The target is the UDP-3-O-[3-hydroxymyristoyl] glucosamine N-acyltransferase non-repeat region domain-containing protein of a Thermoproteota archaeon.

Target sequence: MTFTNDMYPRAVSDSWEICKTLVKKGASIGANATIICNTTLGEYCMIGSGAVVTRDVPAHGLVVGNPARLVGYVCKCGQPLKDEISRDDKSIKMQCSKCNNETVISIKK

Starting nanobody, numbered sequentially: QVQLVESGGALVQPGGSLRLSCAASGFTISDNYMRWYRQAPGKEREWVAGMMVLLDSTSYEDSVKGRFTISRDDARNTVYLQMNSLKPEDTAVYYCNVLSSAEYWGQGTQVTVSS

Folding the sequences together gives this model.
């Protein structure tokens, strides 16, 4: 995996700005993934191997590709979340088919 | 921008079959979690089936397992719900849904199972 710390890497830049990547609890980063600085990797998110993350990843989010795209959600145990238990206008509650843990996913407008 | 358009809803007899289509525009289904919901008269909208298209991973609500099949046609950017062995309790408006960074809904298509 690769983390970048310079948003505008040029040899002749008249300014240099350091930016940070925040990796929250339980985030998983696949082999050869690149994480662009000034991003937050949400709790228990999963970054697919070879992905190039250019934006924040929501908690439990599964992202893949270049640029990384949100293709689904994962349980704390790493299994894809497919079974919806309930929902309201702010969130979806899902149940893991393997470990039966419940995960609440926030829906953003 | 993002649009989901369902079609294929009809009146069918019990035991019959029907295929619903959800044509997507403004995004590529292959990179998304595509889902079907339904809402019967006087009931809350309920999840029916889902597909994480990139992973070719499907799931179904217990009452439709073995009777309903979700599938895709990437060239037409369309998701299908094949419904077999239809029962009167399958009568509902069926909605297509995508869950990505935001959630989008189609307008729904009416399925009525009645003799």
């Amino acid at each position: 995996m690769t983390f970048t710390n310079d948003m505008y890497p040029r040899a002749v830049s008249d300014s240099w700005e350091i930016c940070k990547t925040l990796v929250k609890k339980g985030a998983s980063i696949g082999a050869n993934a690149t994480i662009i600085c000034n991003t937050t990797l949400g709790e228990y998110c999963m970054i697919g191997s070879g992905a190039v993350v250019t934006r924040d990843v929501p908690a439990h989010g599964l992202v893949v590709g270049n640029p990384a795209r949100l293709v689904g959600y994962v349980c704390k145990c790493g299994q894809p979340l497919k079974d919806e238990i309930s929902r309201d206008d702010k969130s979806i509650k899902m149940q893991c088919s393997k470990c039966n843990n419940e995960t609440v996913i926030s829906i953003k407008k | 921008q993002v649009q989901l358009v369902e079609s294929g809803g009809a009146l069918v007899q019990p035991g019959g079959s029907l295929r619903l289509s959800c044509a997507a525009s403004g995004f590529t289904i292959s990179d998304n979690y595509m889902r079907w919901y339904r809402q019967a008269p006087g009931k809350e909208r309920e999840w029916v089936a889902g597909m994480m298209v990139l992973l070719d991973s499907t799931s179904y609500e217990d009452s439709v397992k073995g009777r309903f099949t979700i599938s895709r046609d990437d060239a037409r950017n369309t998701v299908y719900l094949q419904m077999n062995s239809l029962k009167p309790e399958d009568t509902a408006v069926y909605y297509c849904n995508v869950l990505s960074s935001a959630e989008y809904w189609g307008q729904g298509t009416q399925v009525t199972v009645s003799s």

None of these binders was made or tested, so every structure and outcome here is a prediction.

With tryptophan in place of Ser57 and glycine in place of Glu103, the nanobody is predicted to grip the target less well. Ser57 in CDR2 hydrogen-bonds to the target's Lys82, while Glu103 in CDR3 forms a salt bridge with its Arg87 and rests against its Ile107. The variant has no reliable pose, and either added bulk or lost charge could be responsible. The starting design remains the incumbent.

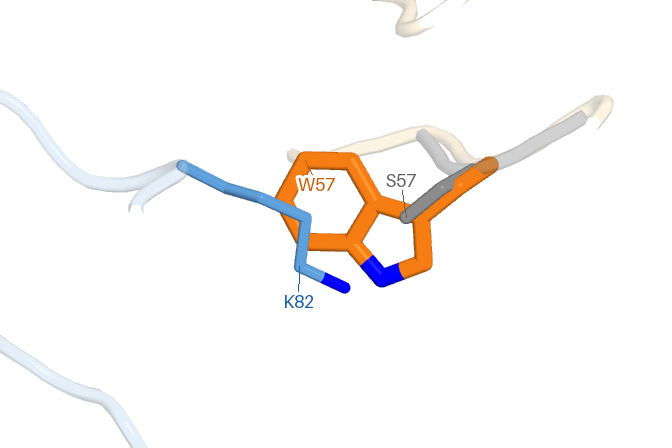
Tryptophan in place of Ser57, overlaid on the earlier pose near target Lys82, with the old side chain gray, the new one orange and target residues blue. In every panel, a dashed line is a polar contact in that particular model; the text goes by what most predictions agree on, which may be fewer bonds.

Predicted affinity with tryptophan in place of Ser59 and phenylalanine in place of Ser100 is compromised. Ser59 in CDR2 lies against the target's Lys82 and hydrogen-bonds to its backbone; the backbone of Ser100 in CDR3 bonds to target Tyr73. No convincing pose emerges, perhaps because a ring crowds one of these close approaches, and both serines stay.

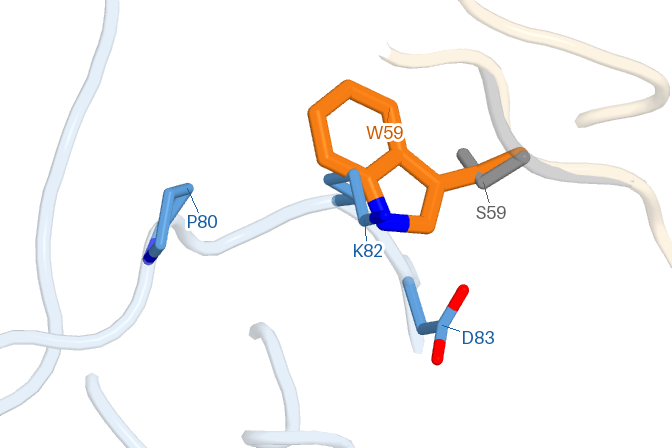
Tryptophan in place of Ser59, overlaid on the earlier pose beside target Pro80, Lys82 and Asp83.

Glutamate in place of Ser100, on its own, reduces modelled engagement relative to the incumbent. Any residue could in principle keep the backbone bond to target Tyr73, yet the pose becomes uncertain. I suspect a longer, charged side chain is hard to accommodate here.

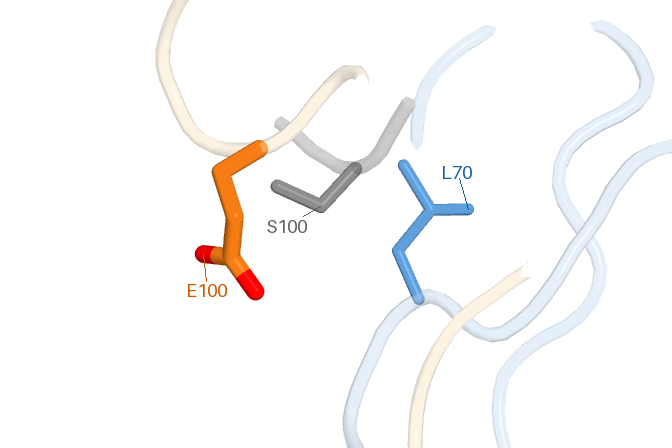
Glutamate in place of Ser100, overlaid on the earlier pose near target Leu70.

If lysine is put in place of Asp31, binding is expected to suffer. This CDR1 aspartate leans on the target's Arg69 and forms a salt bridge with it. Lysine would set positive against positive, which plausibly explains why the variant finds no dependable pose.

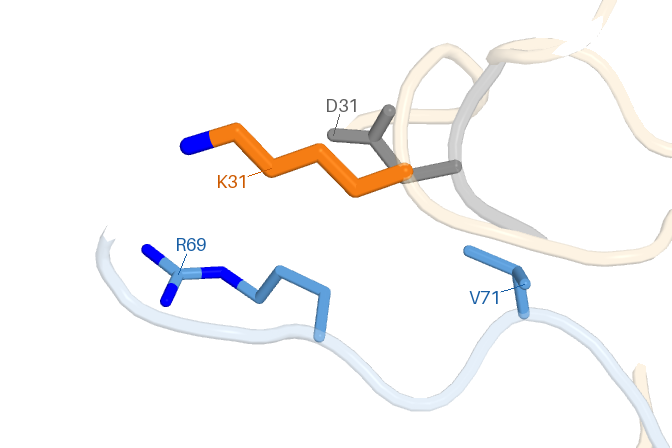
Lysine in place of Asp31, with target Arg69 and Val71.

For aspartate in place of Ser101 and serine in place of Ala102, the predicted effect is essentially null. The original CDR3 residues only graze the target, Ser101 at Leu70 and Lys108, Ala102 at Lys108. Asp101 gains a salt bridge to target Arg55, and Ser102 brushes Lys108 and Lys109. An exposed ion pair may barely repay the cost of shedding water. Neither mutation is kept.

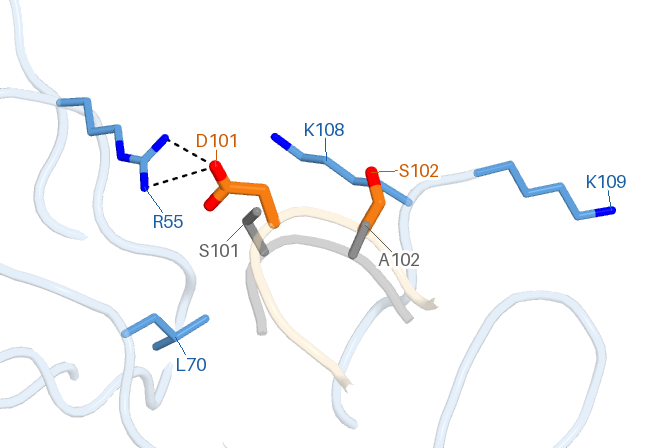
Aspartate in place of Ser101 and serine in place of Ala102, with target Arg55, Leu70, Lys108 and Lys109.

With glutamine in place of Met52, the modelled grip is about the same. This CDR2 methionine packs against the target's Gly72, Pro80 and Leu81, whereas glutamine hydrogen-bonds to the Leu81 backbone. Nearby, binder Leu55 settles onto target Leu62 and Pro80, and Ser57 loses its bond to Lys82. Gains and losses seem to cancel, and methionine stays.

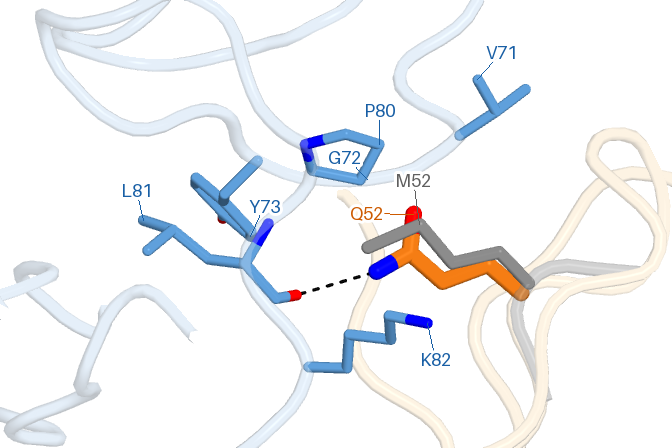
Glutamine in place of Met52, with target Val71, Gly72, Tyr73, Pro80, Leu81 and Lys82.

Computed affinity falls with tyrosine in place of Ser59. The serine's close fit against target Lys82 and its backbone gives way to an uncertain pose. This single mutation supports the suspicion from the tryptophan round that the position has little room for a ring.

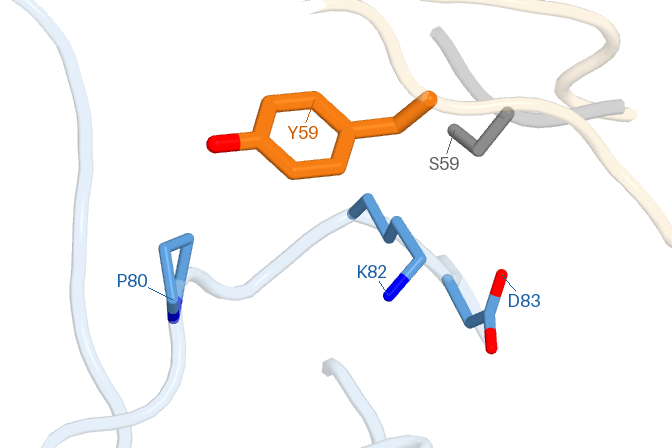
Tyrosine in place of Ser59, with target Pro80, Lys82 and Asp83.

Leucine in place of Tyr33 improves predicted engagement, and the variant becomes the incumbent. The CDR1 tyrosine hydrogen-bonds to the backbone of target Lys82 and packs against Met94, while leucine only skims Val71 and Met94. The contacts do not explain the gain, though a smaller side chain might let the surrounding loops seat more comfortably.

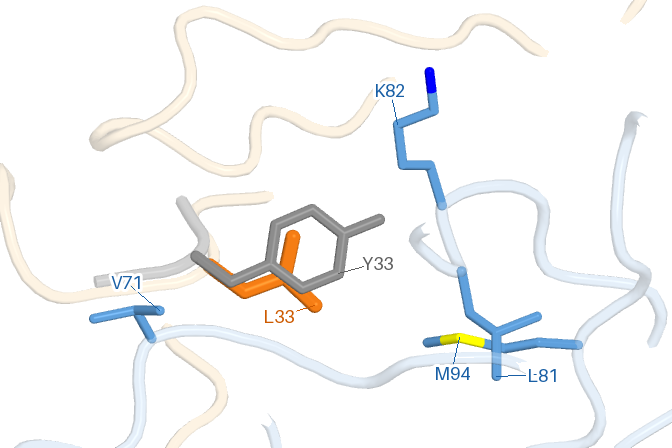
Leucine in place of Tyr33, with target Val71, Leu81, Lys82 and Met94.

Putting glycine in place of Asp31 and phenylalanine in place of Leu33 leaves expected binding much as it was. Glycine gives up the salt bridge to target Arg69 and just reaches Leu70 and Val71, while phenylalanine firms up the contact with Met94. One may offset the other, but the bridge appears dispensable in this setting. The incumbent stands.

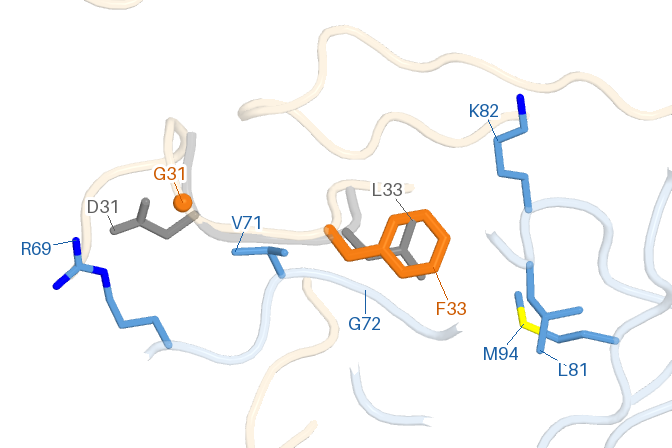
Glycine in place of Asp31 and phenylalanine in place of Leu33, with target Arg69, Val71, Gly72, Leu81, Lys82 and Met94.

The predicted effect of histidine in place of Met52 and tyrosine in place of Glu103 is strongly unfavorable. In the incumbent, Met52 rests on target Gly72 and Glu103 engages Arg87 and Ile107; the variant cannot be placed with confidence. Both rounds that remove Glu103 go badly, suggesting its charge matters, although neither tests it alone.

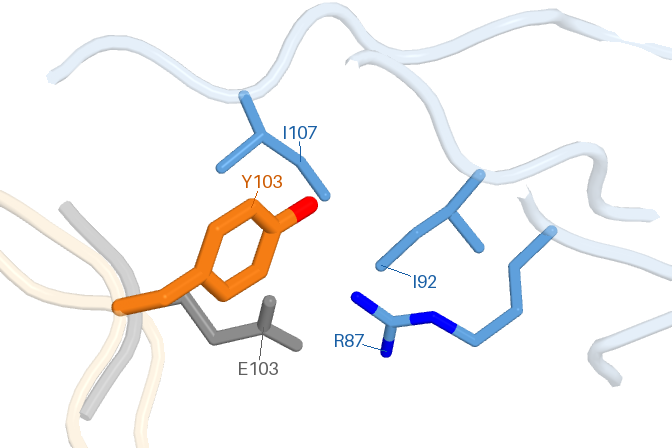
Tyrosine in place of Glu103, overlaid on the earlier pose beside target Arg87, Ile92 and Ile107.

With isoleucine in place of Asp31 and histidine in place of Arg35, the modelled grip is far worse, and no trustworthy pose remains. Isoleucine cannot pair with target Arg69. Arg35 in CDR1 bridges to target Glu84, despite the like charge of Arg87 nearby, and histidine is shorter and mostly neutral. Since glycine was tolerated at 31, losing Arg35 is a reasonable suspect, but so is isoleucine's branched bulk.

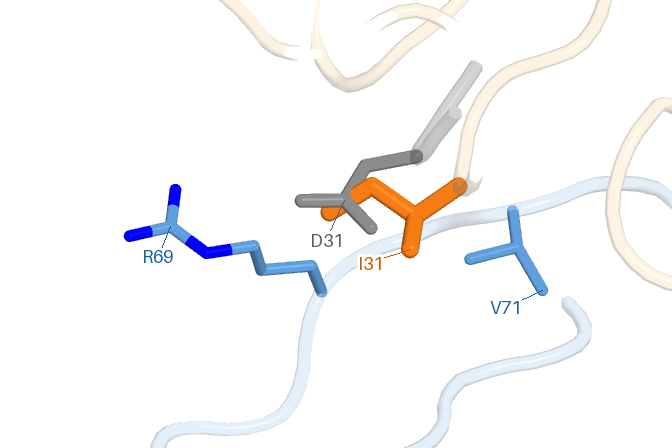
Isoleucine in place of Asp31, with target Arg69 and Val71.

Predicted affinity with tyrosine in place of Leu33 and histidine in place of Ser57 is severely compromised, and the pose is unresolved. The first mutation undoes the earlier leucine gain near target Val71 and Met94. The second replaces the hydroxyl that bonds to Lys82 with a ring. The starting design holds a pose with Tyr33, so histidine probably adds trouble of its own.

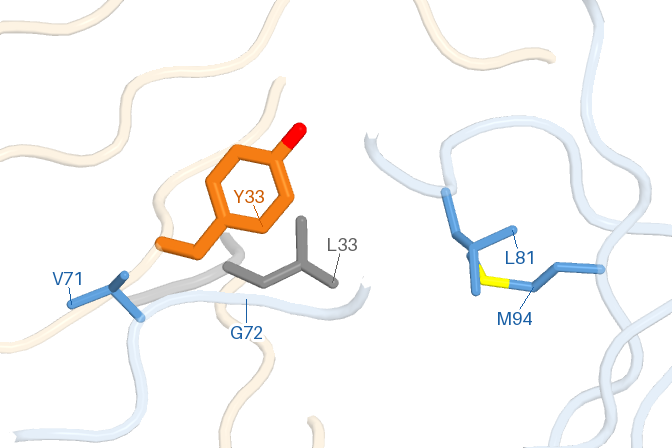
Tyrosine in place of Leu33, with target Val71, Gly72, Leu81 and Met94.

Lysine in place of Ser101 sharply reduces computed engagement. Where serine lightly touches target Leu70 and Lys108, lysine brings a positive charge close to Arg55. Repulsion is the likely cause, consistent with aspartate being tolerated beside that same arginine.

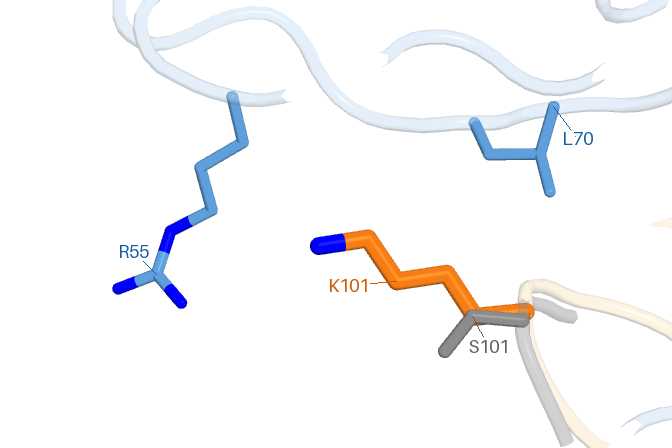
Lysine in place of Ser101, with target Arg55 and Leu70.

If tyrosine is put in place of Met52 and glycine in place of Ser101, binding is expected to improve, and this pair joins the incumbent. Where methionine meets only target Gly72, tyrosine spreads over Gly72, Pro80, Leu81 and Lys82 and hydrogen-bonds to the backbone of Tyr73 and Leu81. It combines the packing and polar bonding that methionine and glutamine offered separately.

Gly101 trades the serine's glancing contacts for backbone bonds to target Tyr73 and Lys108, perhaps because glycine lets CDR3 bend closer. Elsewhere, binder Leu55 gains contact with Pro80 and Ser100 bonds to the Leu70 backbone, while framework Tyr37 stops packing against Arg87 and Leu54 leaves Val71. The credit cannot be divided between the two mutations.

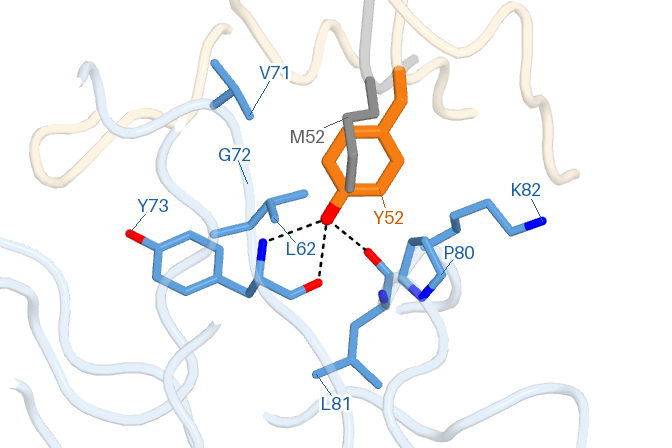
Tyrosine in place of Met52, with target Leu62, Val71, Gly72, Tyr73, Pro80, Leu81 and Lys82.

For phenylalanine in place of Asn32 and alanine in place of Ser57, the predicted effect is favorable, and both are carried forward. In CDR1, Phe32 merely brushes target Leu70 and Val71, much as asparagine brushed Val71. Ala57 exchanges the hydrogen bond to Lys82 for packing against it, so small size may matter more there than a hydroxyl. Binder Tyr37 returns to Arg87, and Ser59 loses a bond to Asp83. These modest shifts do not reveal which mutation helps.

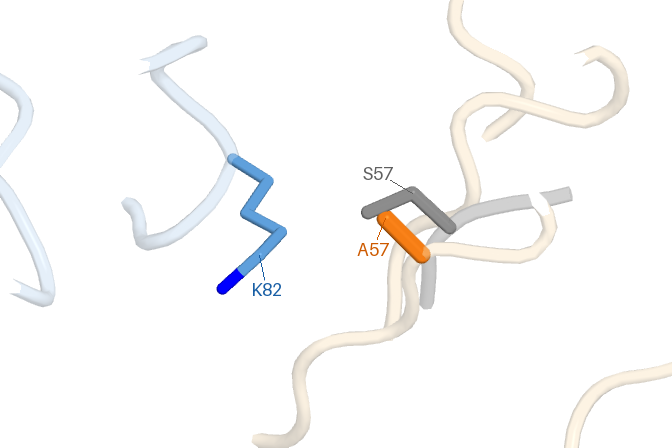
Alanine in place of Ser57, with target Lys82.

With glutamate in place of Ser100, now on this incumbent, the modelled grip is again weaker. Serine hydrogen-bonds to the backbone of target Leu70, whereas glutamate hardly reaches that residue. Its carboxylate cannot donate a hydrogen bond as the hydroxyl can, which may explain the loss. Serine stays.

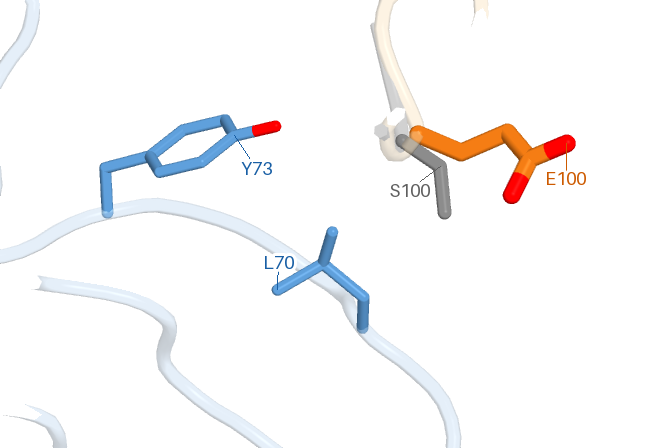
Glutamate in place of Ser100, with target Leu70 and Tyr73.

The best design overall carries Phe32, Leu33, Tyr52, Ala57 and Gly101. It is predicted to bind far better than the start, although its interface is modelled with only moderate confidence.

Final sequence: QVQLVESGGALVQPGGSLRLSCAASGFTISDFLMRWYRQAPGKEREWVAGMYVLLDATSYEDSVKGRFTISRDDARNTVYLQMNSLKPEDTAVYYCNVLSGAEYWGQGTQVTVSS

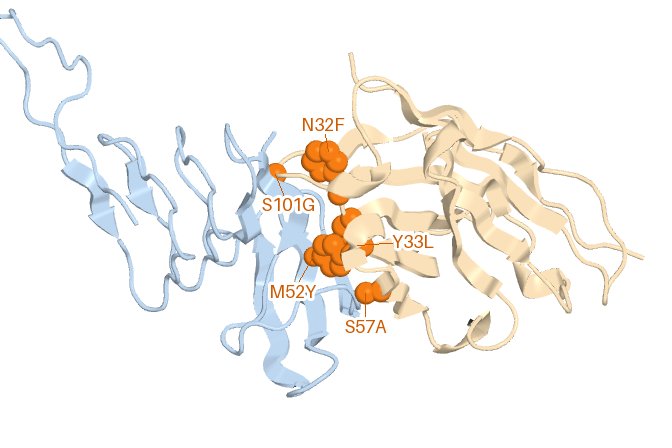
The whole final complex, with the target pale blue, the binder pale orange and the side chains that differ from the start as orange spheres.

What the predictions favor against this target is a close fit to its exposed backbone, supported by matched charges. Binder Tyr52 covers the patch from target Gly72 to the Pro80–Lys82 loop, while Leu33, Ser100 and Gly101 hydrogen-bond along the Leu70–Tyr73 strand, with Gly101 also reaching Lys108. Leucine is preferred to tyrosine at 33, and Leu99 supplies hydrophobic packing against target Tyr73 and Ile92. Beside target Lys82, binder positions 57 and 59 do best with small residues, alanine and serine.

The favored designs keep binder Arg35 opposite Glu84 and Glu103 opposite Arg87, with framework Tyr37 bonding to both target residues and Trp47 lying against Asp83 and Glu84. Asp31 suits target Arg69 but looks less essential. The predictions argue against lysine at binder positions 31 and 101, which face arginines, against glutamate at 100, and against rings at 59 and probably at 57 and 100.